Designing a nanobody against a WIYLD domain-containing protein

The target was a WIYLD domain-containing protein from Mesangiospermae: MIHKITESAMTPNPRVGNAFKAMRALGISEQTVRPVLKKLLKLYDKNWELIEEENYRVLADAIFDNSEDKVGSNCFQ

The starting nanobody, numbered sequentially along its chain, was: QVQLVESGGGSVQAGGSLRLSCAASGSLSGIASLGWFRQAPGKEREGVAALNRLTDRTYYADSVKGRFTVSLDNAKNTVYLQMNSLKPEDTALYYCAALKVFGSRLYRLDSVAYWGQGTQVTVSA

Predicted starting complex, target first:
């Protein structure tokens, strides 16, 4: 049996597919992930290791901080 | 490694204004948020204002909301804190901070990856 490497049909970089897979495990759609991942890559100078660290924690955090889930902008401890 | 250097502290009378600057050197890759903390004599260090580098969203402590504004000049890698309508209770050592986290967690002391050395702000009655 031939195992195909896991990549989405329209993704040229497998790291993008892996990020989508990790976020899908959290219930987050590719549609939500894609714009945030693009911005985060630009901000981090395309340093994928920083995004992949801790099982994509910074990507998940960025998505949850995005405006759709905001209840208030002033949260201090 | 990020190095943060604050400037712009000083003494002013109540009602006055100051602008703090924090120049960041090194790469900001991996830095999700930039912000300001302060520590008044005899008190614990507390968050003042922060900026999410991904969205430019800003966050403020209730005690400074409407009076302070945080902003970022990406070309200079410099974060600012504009402080208006200063009160004696704003007297503190002000620290620039760089955080590797987004969202509400960016105001926690244990979430700060890099600190500046601090700049003193003194507001007399």
């Amino acid at each position: 049996m031939i195992h195909k490497i896991t990549e989405s049909a329209m993704t040229p970089n497998p790291r993008v597919g892996n990020a989508f897979k990790a976020m899908r495990a959290l219930g987050i759609s590719e549609q939500t992930v894609r714009p945030v991942l693009k911005k985060l890559l630009k901000l981090y100078d395309k340093n994928w290791e920083l995004i992949e660290e801790e099982n994509y924690r910074v990507l998940a955090d960025a998505i949850f901080d995005n405006s759709e889930d905001k209840v208030g902008s002033n949260c201090f401890q | 490694q990020v190095q943060l250097v604050e400037s712009g502290g000083g003494s002013v009378q109540a009602g006055g204004s100051l602008r703090l600057s924090c120049a960041a050197s090194g790469s900001l890759s991996g830095i999700a948020s930039l912000g300001w903390f302060r520590q008044a004599p005899g008190k614990e260090r507390e968050g003042v204002a922060a900026l999410n580098r991904l969205t430019d969203r800003t966050y403020y402590a209730d005690s400074v909301k409407g009076r302070f504004t945080v902003s970022l000049d990406n070309a200079k890698n410099t974060v600012y804190l504009q402080m208006n309508s200063l009160k004696p209770e704003d007297t503190a050592l002000y620290y620039c901070a760089a955080l590797k986290v987004f969202g509400s967690r960016l105001y926690r002391l244990d979430s700060v990856a890099y600190w500046g050395q601090g700049t003193q702000v003194t507001v007399s009655a």

All structures and effects on binding described here were computed, and none was measured in an experiment.

Design 1 changed arginine 105 to leucine and tyrosine 107 to phenylalanine, both in CDR3. Arg105 had formed a salt bridge with target Asp61 but lay near the like charge of target Arg57; Tyr107 had no steady contact. Compared with the starting nanobody, this design showed a predicted gain in affinity and became the template for further swaps. Neither new side chain touched the target steadily, but the backbone of binder Lys100 now hydrogen-bonded to target Arg57, and the binder's own Arg57 packed against target Asp69. Relief of charge repulsion may have outweighed the lost salt bridge.

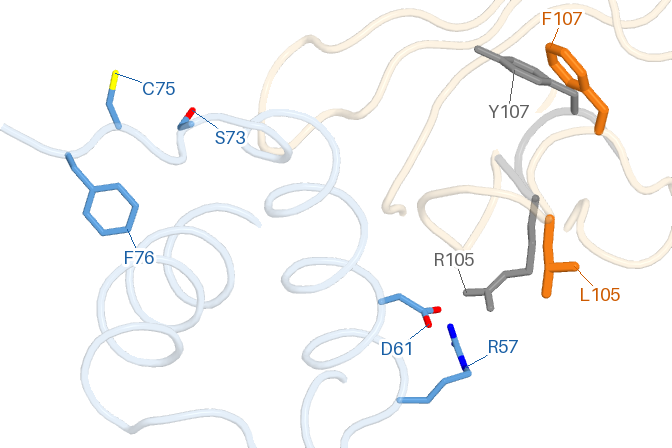
Arginine 105 to leucine and tyrosine 107 to phenylalanine, with old side chains gray, new ones orange, and target residues, including Arg57 and Asp61, blue. Dashes in these pictures mark polar contacts in a single prediction; the discussion ignores those that don't recur across predictions.

Design 2 changed leucine 54 to isoleucine and arginine 57 to lysine in CDR2. Leu54 had rested against target Lys39, Leu40 and Leu43, while Arg57 had formed salt bridges with target Asp65 and Asp69. The pair greatly weakened the predicted interaction. Ile54 traded Leu43 for target Ala62, Lys57 made neither salt bridge, and binder Phe102 left target Leu40. In this setting, the lost charge pairing probably contributed.

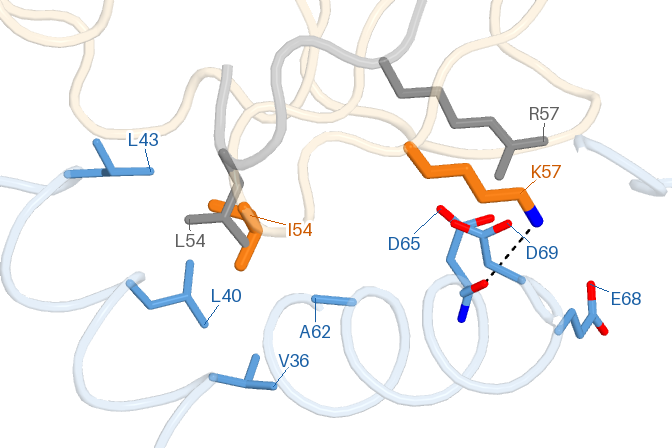
Leucine 54 to isoleucine and arginine 57 to lysine, with target Leu40, Leu43, Ala62, Asp65 and Asp69.

Design 3 changed arginine 53 to isoleucine and phenylalanine 102 to tyrosine. Arg53 had leaned on target Leu43, and Phe102 on target Leu40, Val58, Asp61 and Ala62. These swaps were expected to lower affinity sharply. No reliable bound arrangement emerged. A hydroxyl might have been unwelcome in that largely nonpolar patch, but either swap could have been responsible.

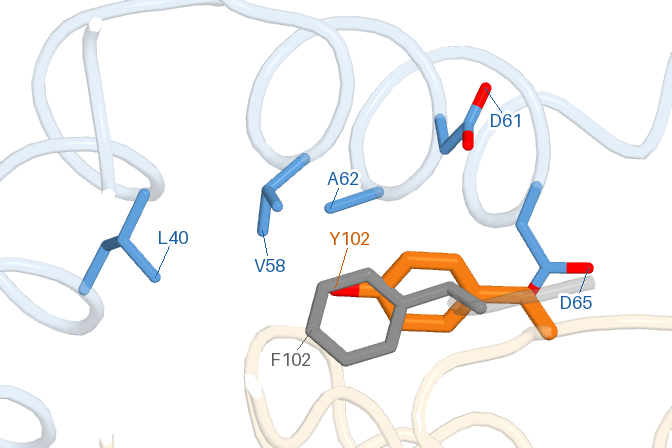
Phenylalanine 102 to tyrosine, with target Leu40, Val58, Asp61 and Ala62.

Design 4 changed arginine 57 to valine and tyrosine 59 to lysine. Both had engaged target Asp65, Tyr59 through a hydrogen bond, and Arg57 had also paired with Asp69. Under these swaps, predicted affinity moved downward. Lys59 formed a salt bridge with Asp65, but Val57 only grazed Asp69. The new charge pair apparently could not replace what the two original side chains had supplied.

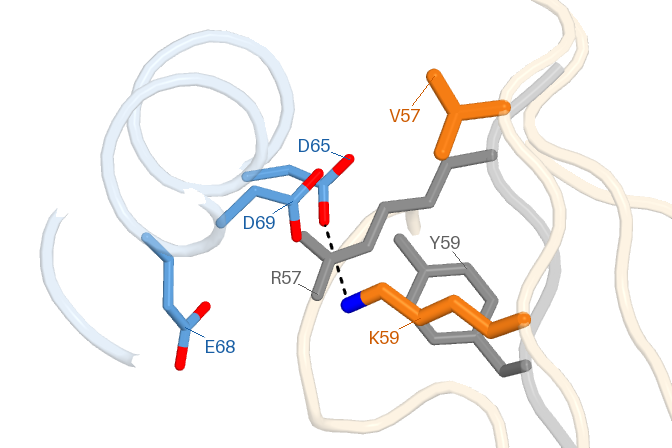
Arginine 57 to valine and tyrosine 59 to lysine, with target Asp65, Glu68 and Asp69.

Design 5 changed leucine 54 to tyrosine and tyrosine 59 to proline, replacing the residues that met target Lys39, Leu40 and Leu43 and that hydrogen-bonded to target Asp65. In this variant, modelled recognition of the target was far poorer. The binder could not be placed with confidence. Tyrosine may have been too bulky at 54, and proline could both distort the backbone and remove the bond to Asp65.

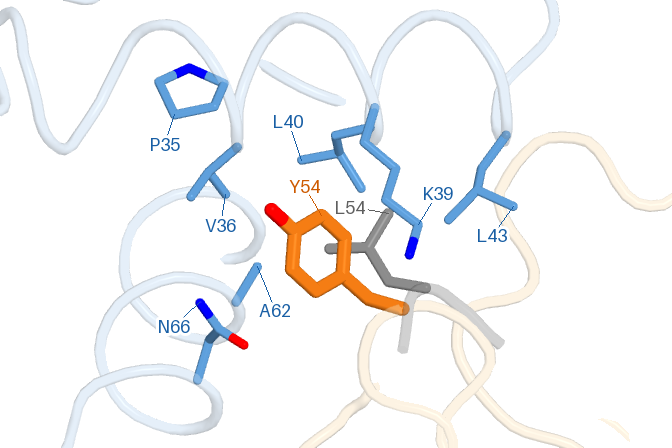
Leucine 54 to tyrosine, with target Val36, Lys39, Leu40 and Leu43.

Design 6 changed isoleucine 31, in CDR1, to glycine and tyrosine 59 to histidine. Ile31 had only brushed target Leu43 and Tyr44, while Tyr59 had bonded to Asp65. Compared with the template, the binder showed a large predicted loss of affinity. Its position was uncertain, so contacts offered no explanation. Glycine might have loosened the loop, or histidine might have fallen short of Asp65.

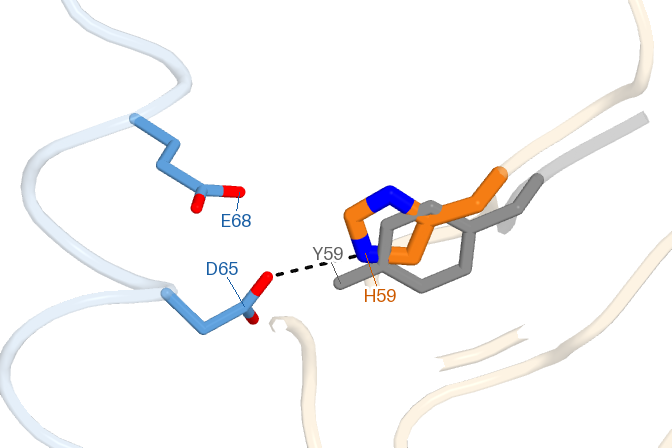
Tyrosine 59 to histidine, with target Asp65 and Glu68.

Design 7 changed lysine 100 to arginine and leucine 106 to arginine in CDR3. Lys100 had bonded through its backbone to target Arg57, and Leu106 had no steady partner. The pair strengthened the predicted interaction, and both swaps entered the template. Arg100 kept the backbone bond, while Arg106 formed a salt bridge with target Asp65, which binder Arg57 gave up. The backbones of binder Phe102 and Gly103 also bonded to target Asp61. Added positive charge probably suited this acidic helix.

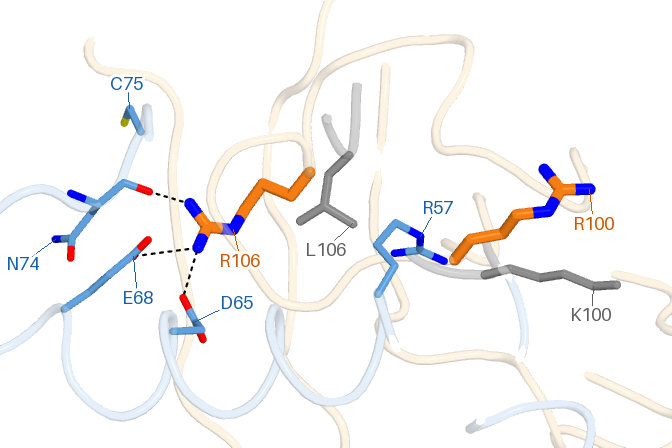
Lysine 100 to arginine and leucine 106 to arginine, with target Arg57, Asp65 and Glu68.

Design 8 changed leucine 54 to isoleucine and arginine 57 to lysine on this newer template. Leu54 had still touched target Lys39, Leu40 and Leu43, and Arg57 had paired with target Asp69. The swaps were expected to lower affinity greatly. The binder shifted, Lys57 lay against Asp69 without a salt bridge, binder Phe102 left target Leu40 and Leu43, and binder Arg100 lost its bond to target Arg57. The new contacts, including Ile54 against target Ala62, seemingly did not compensate.

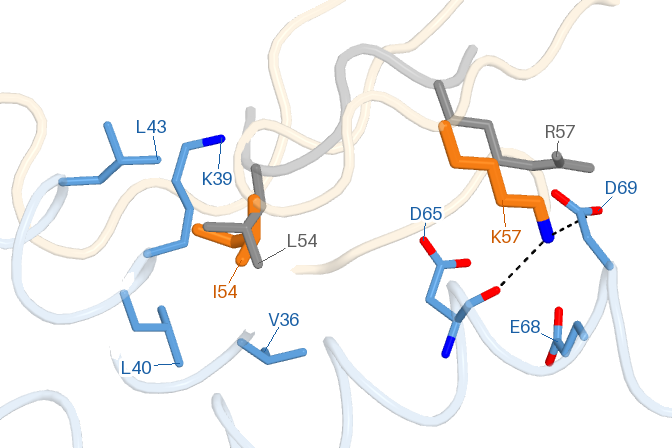
Leucine 54 to isoleucine and arginine 57 to lysine, with target Lys39, Leu40, Leu43, Asp65 and Asp69.

Design 9 changed glycine 30 to aspartate, leucine 54 to valine and tyrosine 59 to phenylalanine. The Gly30 backbone had bonded to target Tyr44, Leu54 had covered the patch around target Leu40, and Tyr59 had bonded to Asp65. Under these swaps, computed affinity fell steeply. No dependable complex was obtained. Each was suspect: aspartate brought negative charge toward an acidic target, valine offered less packing surface, and phenylalanine lacked the bonding hydroxyl.

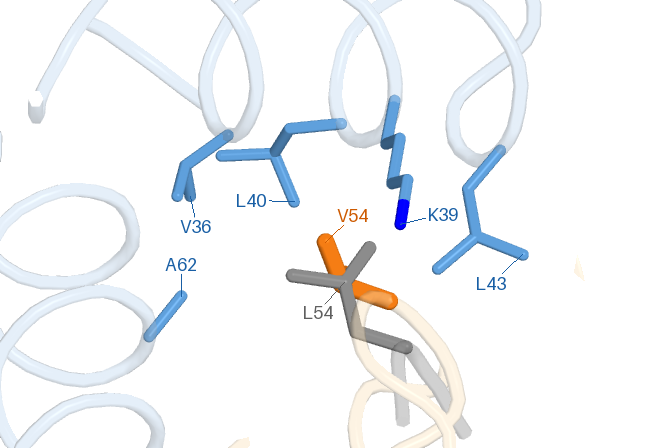
Leucine 54 to valine, with target Lys39, Leu40, Leu43 and Ala62.

Design 10 changed arginine 53 to leucine, aspartate 56 to glycine and glycine 103 to serine. Arg53 had packed against target Leu43, Asp56 had no steady contact, and the Gly103 backbone had bonded to target Asp61. Predicted recognition was much poorer in this variant. Ser103 added a hydrogen bond to Asp61, but Leu53 scarcely reached Leu43, and binder Ser29 lost its packing on target Tyr44 and its bond to Asp45. The loosening at that edge may have outweighed the added bond.

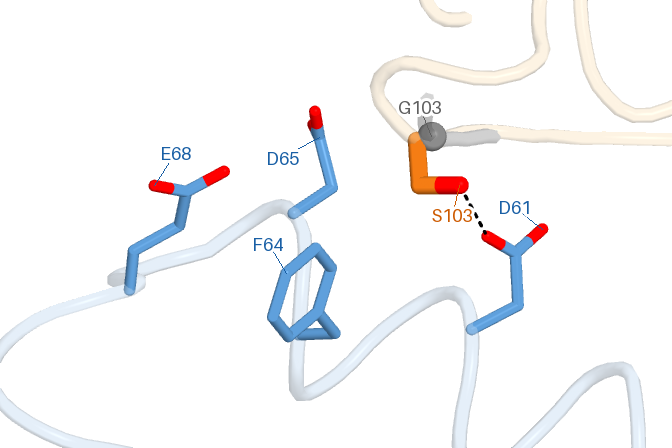
Glycine 103 to serine, with target Asp61, Phe64 and Asp65.

Design 11 changed serine 29 to arginine and asparagine 52 to arginine. Ser29 had hydrogen-bonded to target Asp45 and the backbone of Tyr44, and Asn52 to target Asp65. Relative to the template, the binder showed a severe predicted loss of affinity. No convincing binding position was found. Despite the acidic partners, long arginines may not have fitted where short polar residues had bonded at close range.

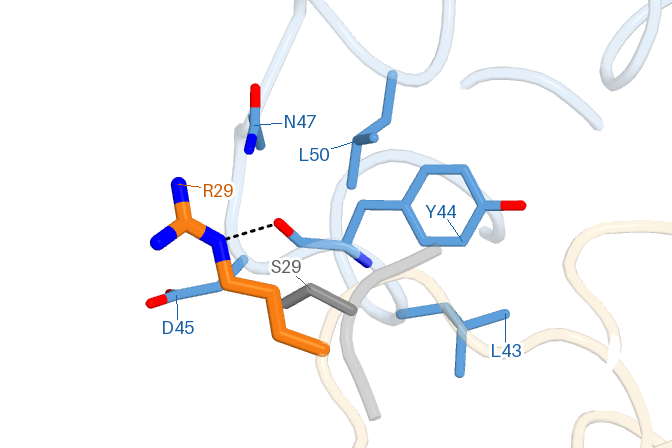
Serine 29 to arginine, with target Leu43, Tyr44 and Asp45.

Design 12 changed serine 33, in CDR1, to alanine, leucine 54 to isoleucine and arginine 57 to lysine. Ser33 had no steady contact, Leu54 had met target Lys39, Leu40 and Leu43, and Arg57 had paired with target Asp69. Together, the swaps strengthened the predicted interaction, and all three joined the template.

The binder settled differently. Ile54 packed against target Leu40 and Ala62 and bonded through its backbone to Lys39. Lys57 formed a salt bridge with Asp69 and bonded to the backbone of target Asp65 and Asn66. Binder Thr55 engaged Ala62 and Asp65, and binder Ala32 bonded to target Tyr44, although Phe102 again left the two target leucines. Only Ala33 distinguished this design from design 8, so it accounted for the reversal. Having no steady target contact, it presumably acted by altering how the loops sat.

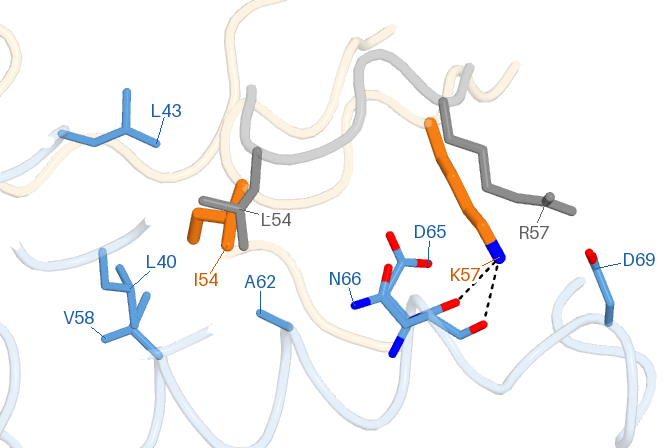
Leucine 54 to isoleucine and arginine 57 to lysine, with target Leu40, Ala62, Asp65, Asn66 and Asp69.

Design 13 changed serine 29 to threonine and tyrosine 59 to arginine. Ser29 had bonded to target Tyr44 and Asp45, and Tyr59 now to both Asp65 and Glu68 of the target. The swaps were expected to lower affinity. Thr29 packed on Tyr44 but made neither hydrogen bond. Arg59 formed salt bridges with Asp65 and Asp69, while binder Lys57 lost its bonds to the target backbone. The extra charge pairs seemingly did not repay the lost hydrogen bonds.

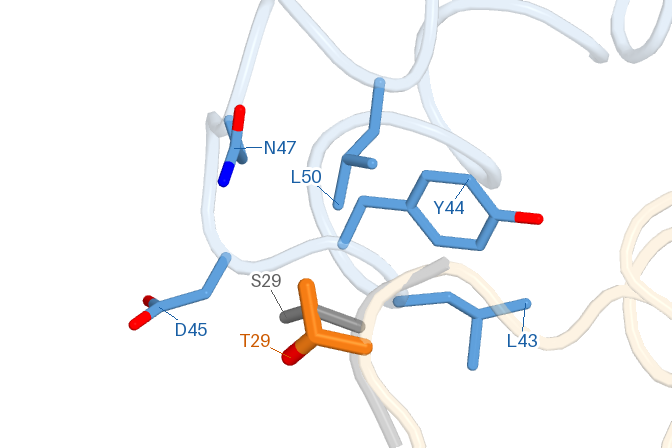
Serine 29 to threonine, with target Leu43, Tyr44 and Asp45.

Design 14 changed tyrosine 59 to lysine and valine 101 to glutamine. Tyr59 had bonded to target Asp65 and Glu68, and Val101 had rested on target Arg57. Under this pair, modelled affinity declined. Gln101 added hydrogen bonds to target Glu54 and Arg57, but Lys59 found no steady partner, and binder Arg106 lost its salt bridge with Glu68. The weakened hold on the acidic helix was the likelier cause.

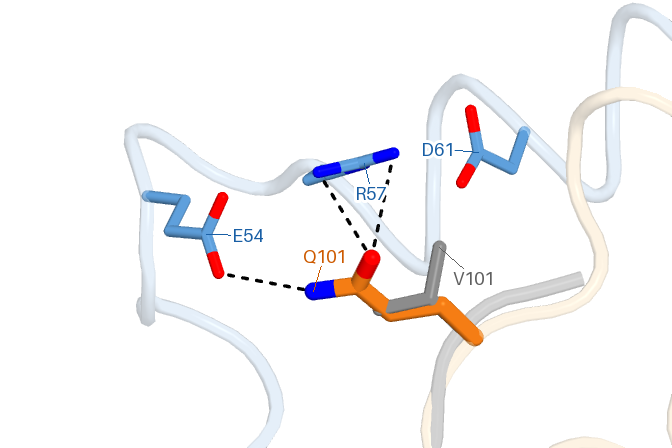
Valine 101 to glutamine, with target Glu54, Arg57 and Asp61.

Design 15 changed threonine 55 to isoleucine and leucine 105 to alanine. Thr55 had packed against target Ala62, Asp65 and Asn66 and hydrogen-bonded to Asp65; Leu105 had no steady contact. Predicted recognition was poorer in this variant. Ile55 kept the packing but not the bond, and binder Asn52, Ile54 and Lys57 each lost a hydrogen bond. The threonine hydroxyl had probably helped to organize this polar network.

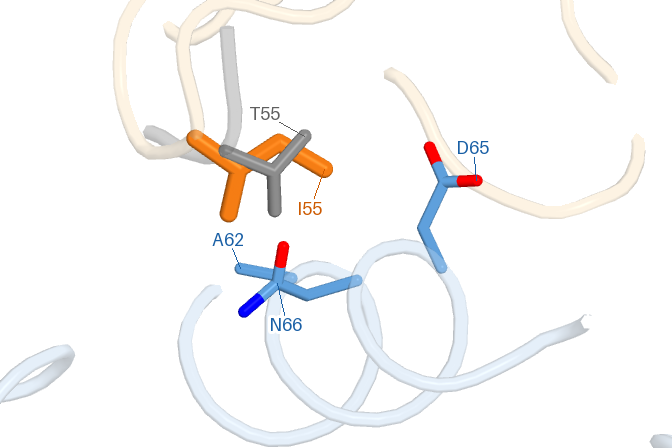
Threonine 55 to isoleucine, with target Ala62, Asp65 and Asn66.

Design 16 changed lysine 57 to leucine and arginine 106 to histidine. Lys57 had paired with target Asp69 and bonded to the nearby backbone, and Arg106 had paired with target Asp65 and Glu68. Compared with the template, the binder showed a predicted loss of affinity. Leu57 merely packed on Asp69, and His106 hardly touched Asp65. Removing two positive charges from an acidic surface was the likely reason.

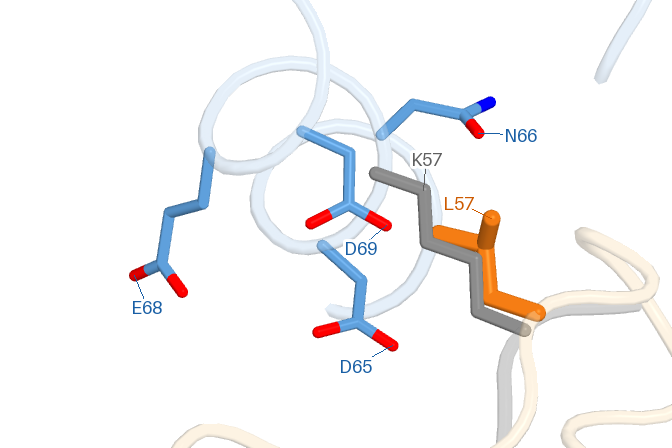
Lysine 57 to leucine, with target Asp65, Asn66, Glu68 and Asp69.

Design 17 changed serine 104 to threonine and arginine 106 to lysine. Ser104 had no steady contact, whereas Arg106 had bridged target Asp65 and Glu68. The pair left the predicted interaction about the same, and the template was kept. Thr104 remained without a partner, and Lys106 held Asp65, although neither it nor binder Tyr59 engaged Glu68. Keeping a positive charge beside Asp65 apparently sufficed.

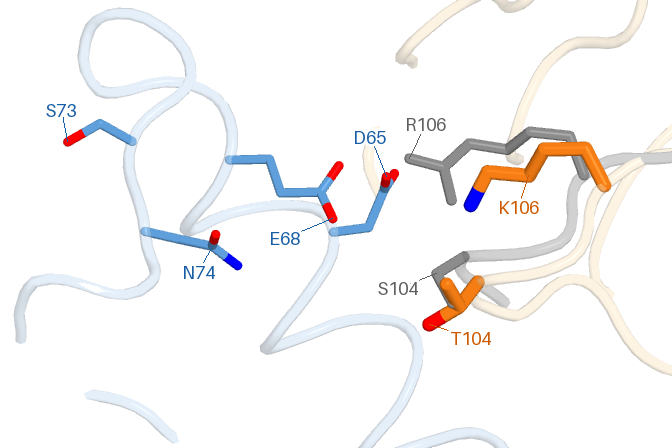
Arginine 106 to lysine and serine 104 to threonine, with target Asp65 and Glu68.

The best binder overall was design 12, which carried Ala33, Ile54, Lys57, Arg100, Leu105, Arg106 and Phe107. Its interface was modelled with confidence, and it was predicted to bind far better than the starting nanobody. Its sequence was: QVQLVESGGGSVQAGGSLRLSCAASGSLSGIAALGWFRQAPGKEREGVAALNRITDKTYYADSVKGRFTVSLDNAKNTVYLQMNSLKPEDTALYYCAALRVFGSLRFRLDSVAYWGQGTQVTVSA

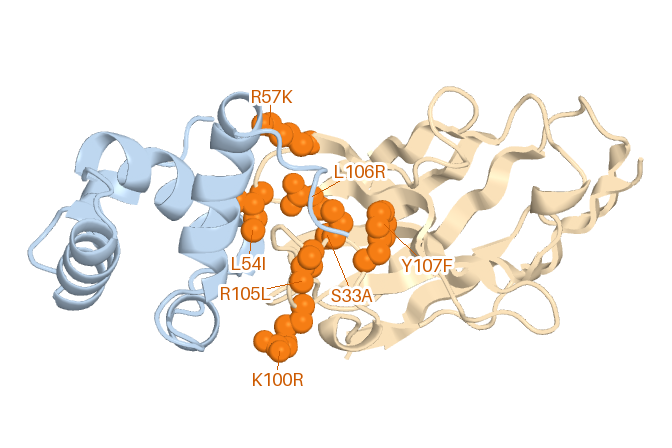
The final complex, with the target pale blue, the binder pale orange, and side chains that differ from the start as orange spheres.

The predictions favored a binder that surrounded target Asp65 with hydrogen-bonding side chains, Asn52, Thr55 and Tyr59, and supplied positive charge at 57 and 106 for target Asp65, Glu68 and Asp69. Binder Arg100 paired with target Glu53 and Glu54, and binder Asp56 with target Lys39. Nonpolar contact came from a medium-sized aliphatic residue at 54 against target Leu40 and Ala62, supported by binder Arg53 on target Leu43, while small, polar Ser29 held target Tyr44 and Asp45. The combination of Ile54 and Lys57 was favored only alongside Ala33.

The predictions argued against positive charge at 105 near target Arg57, nonpolar residues at 55 or 57, larger residues at 29 or 52, and any of the tested replacements for Tyr59. Because these swaps all came in combination, the case against each remained an inference.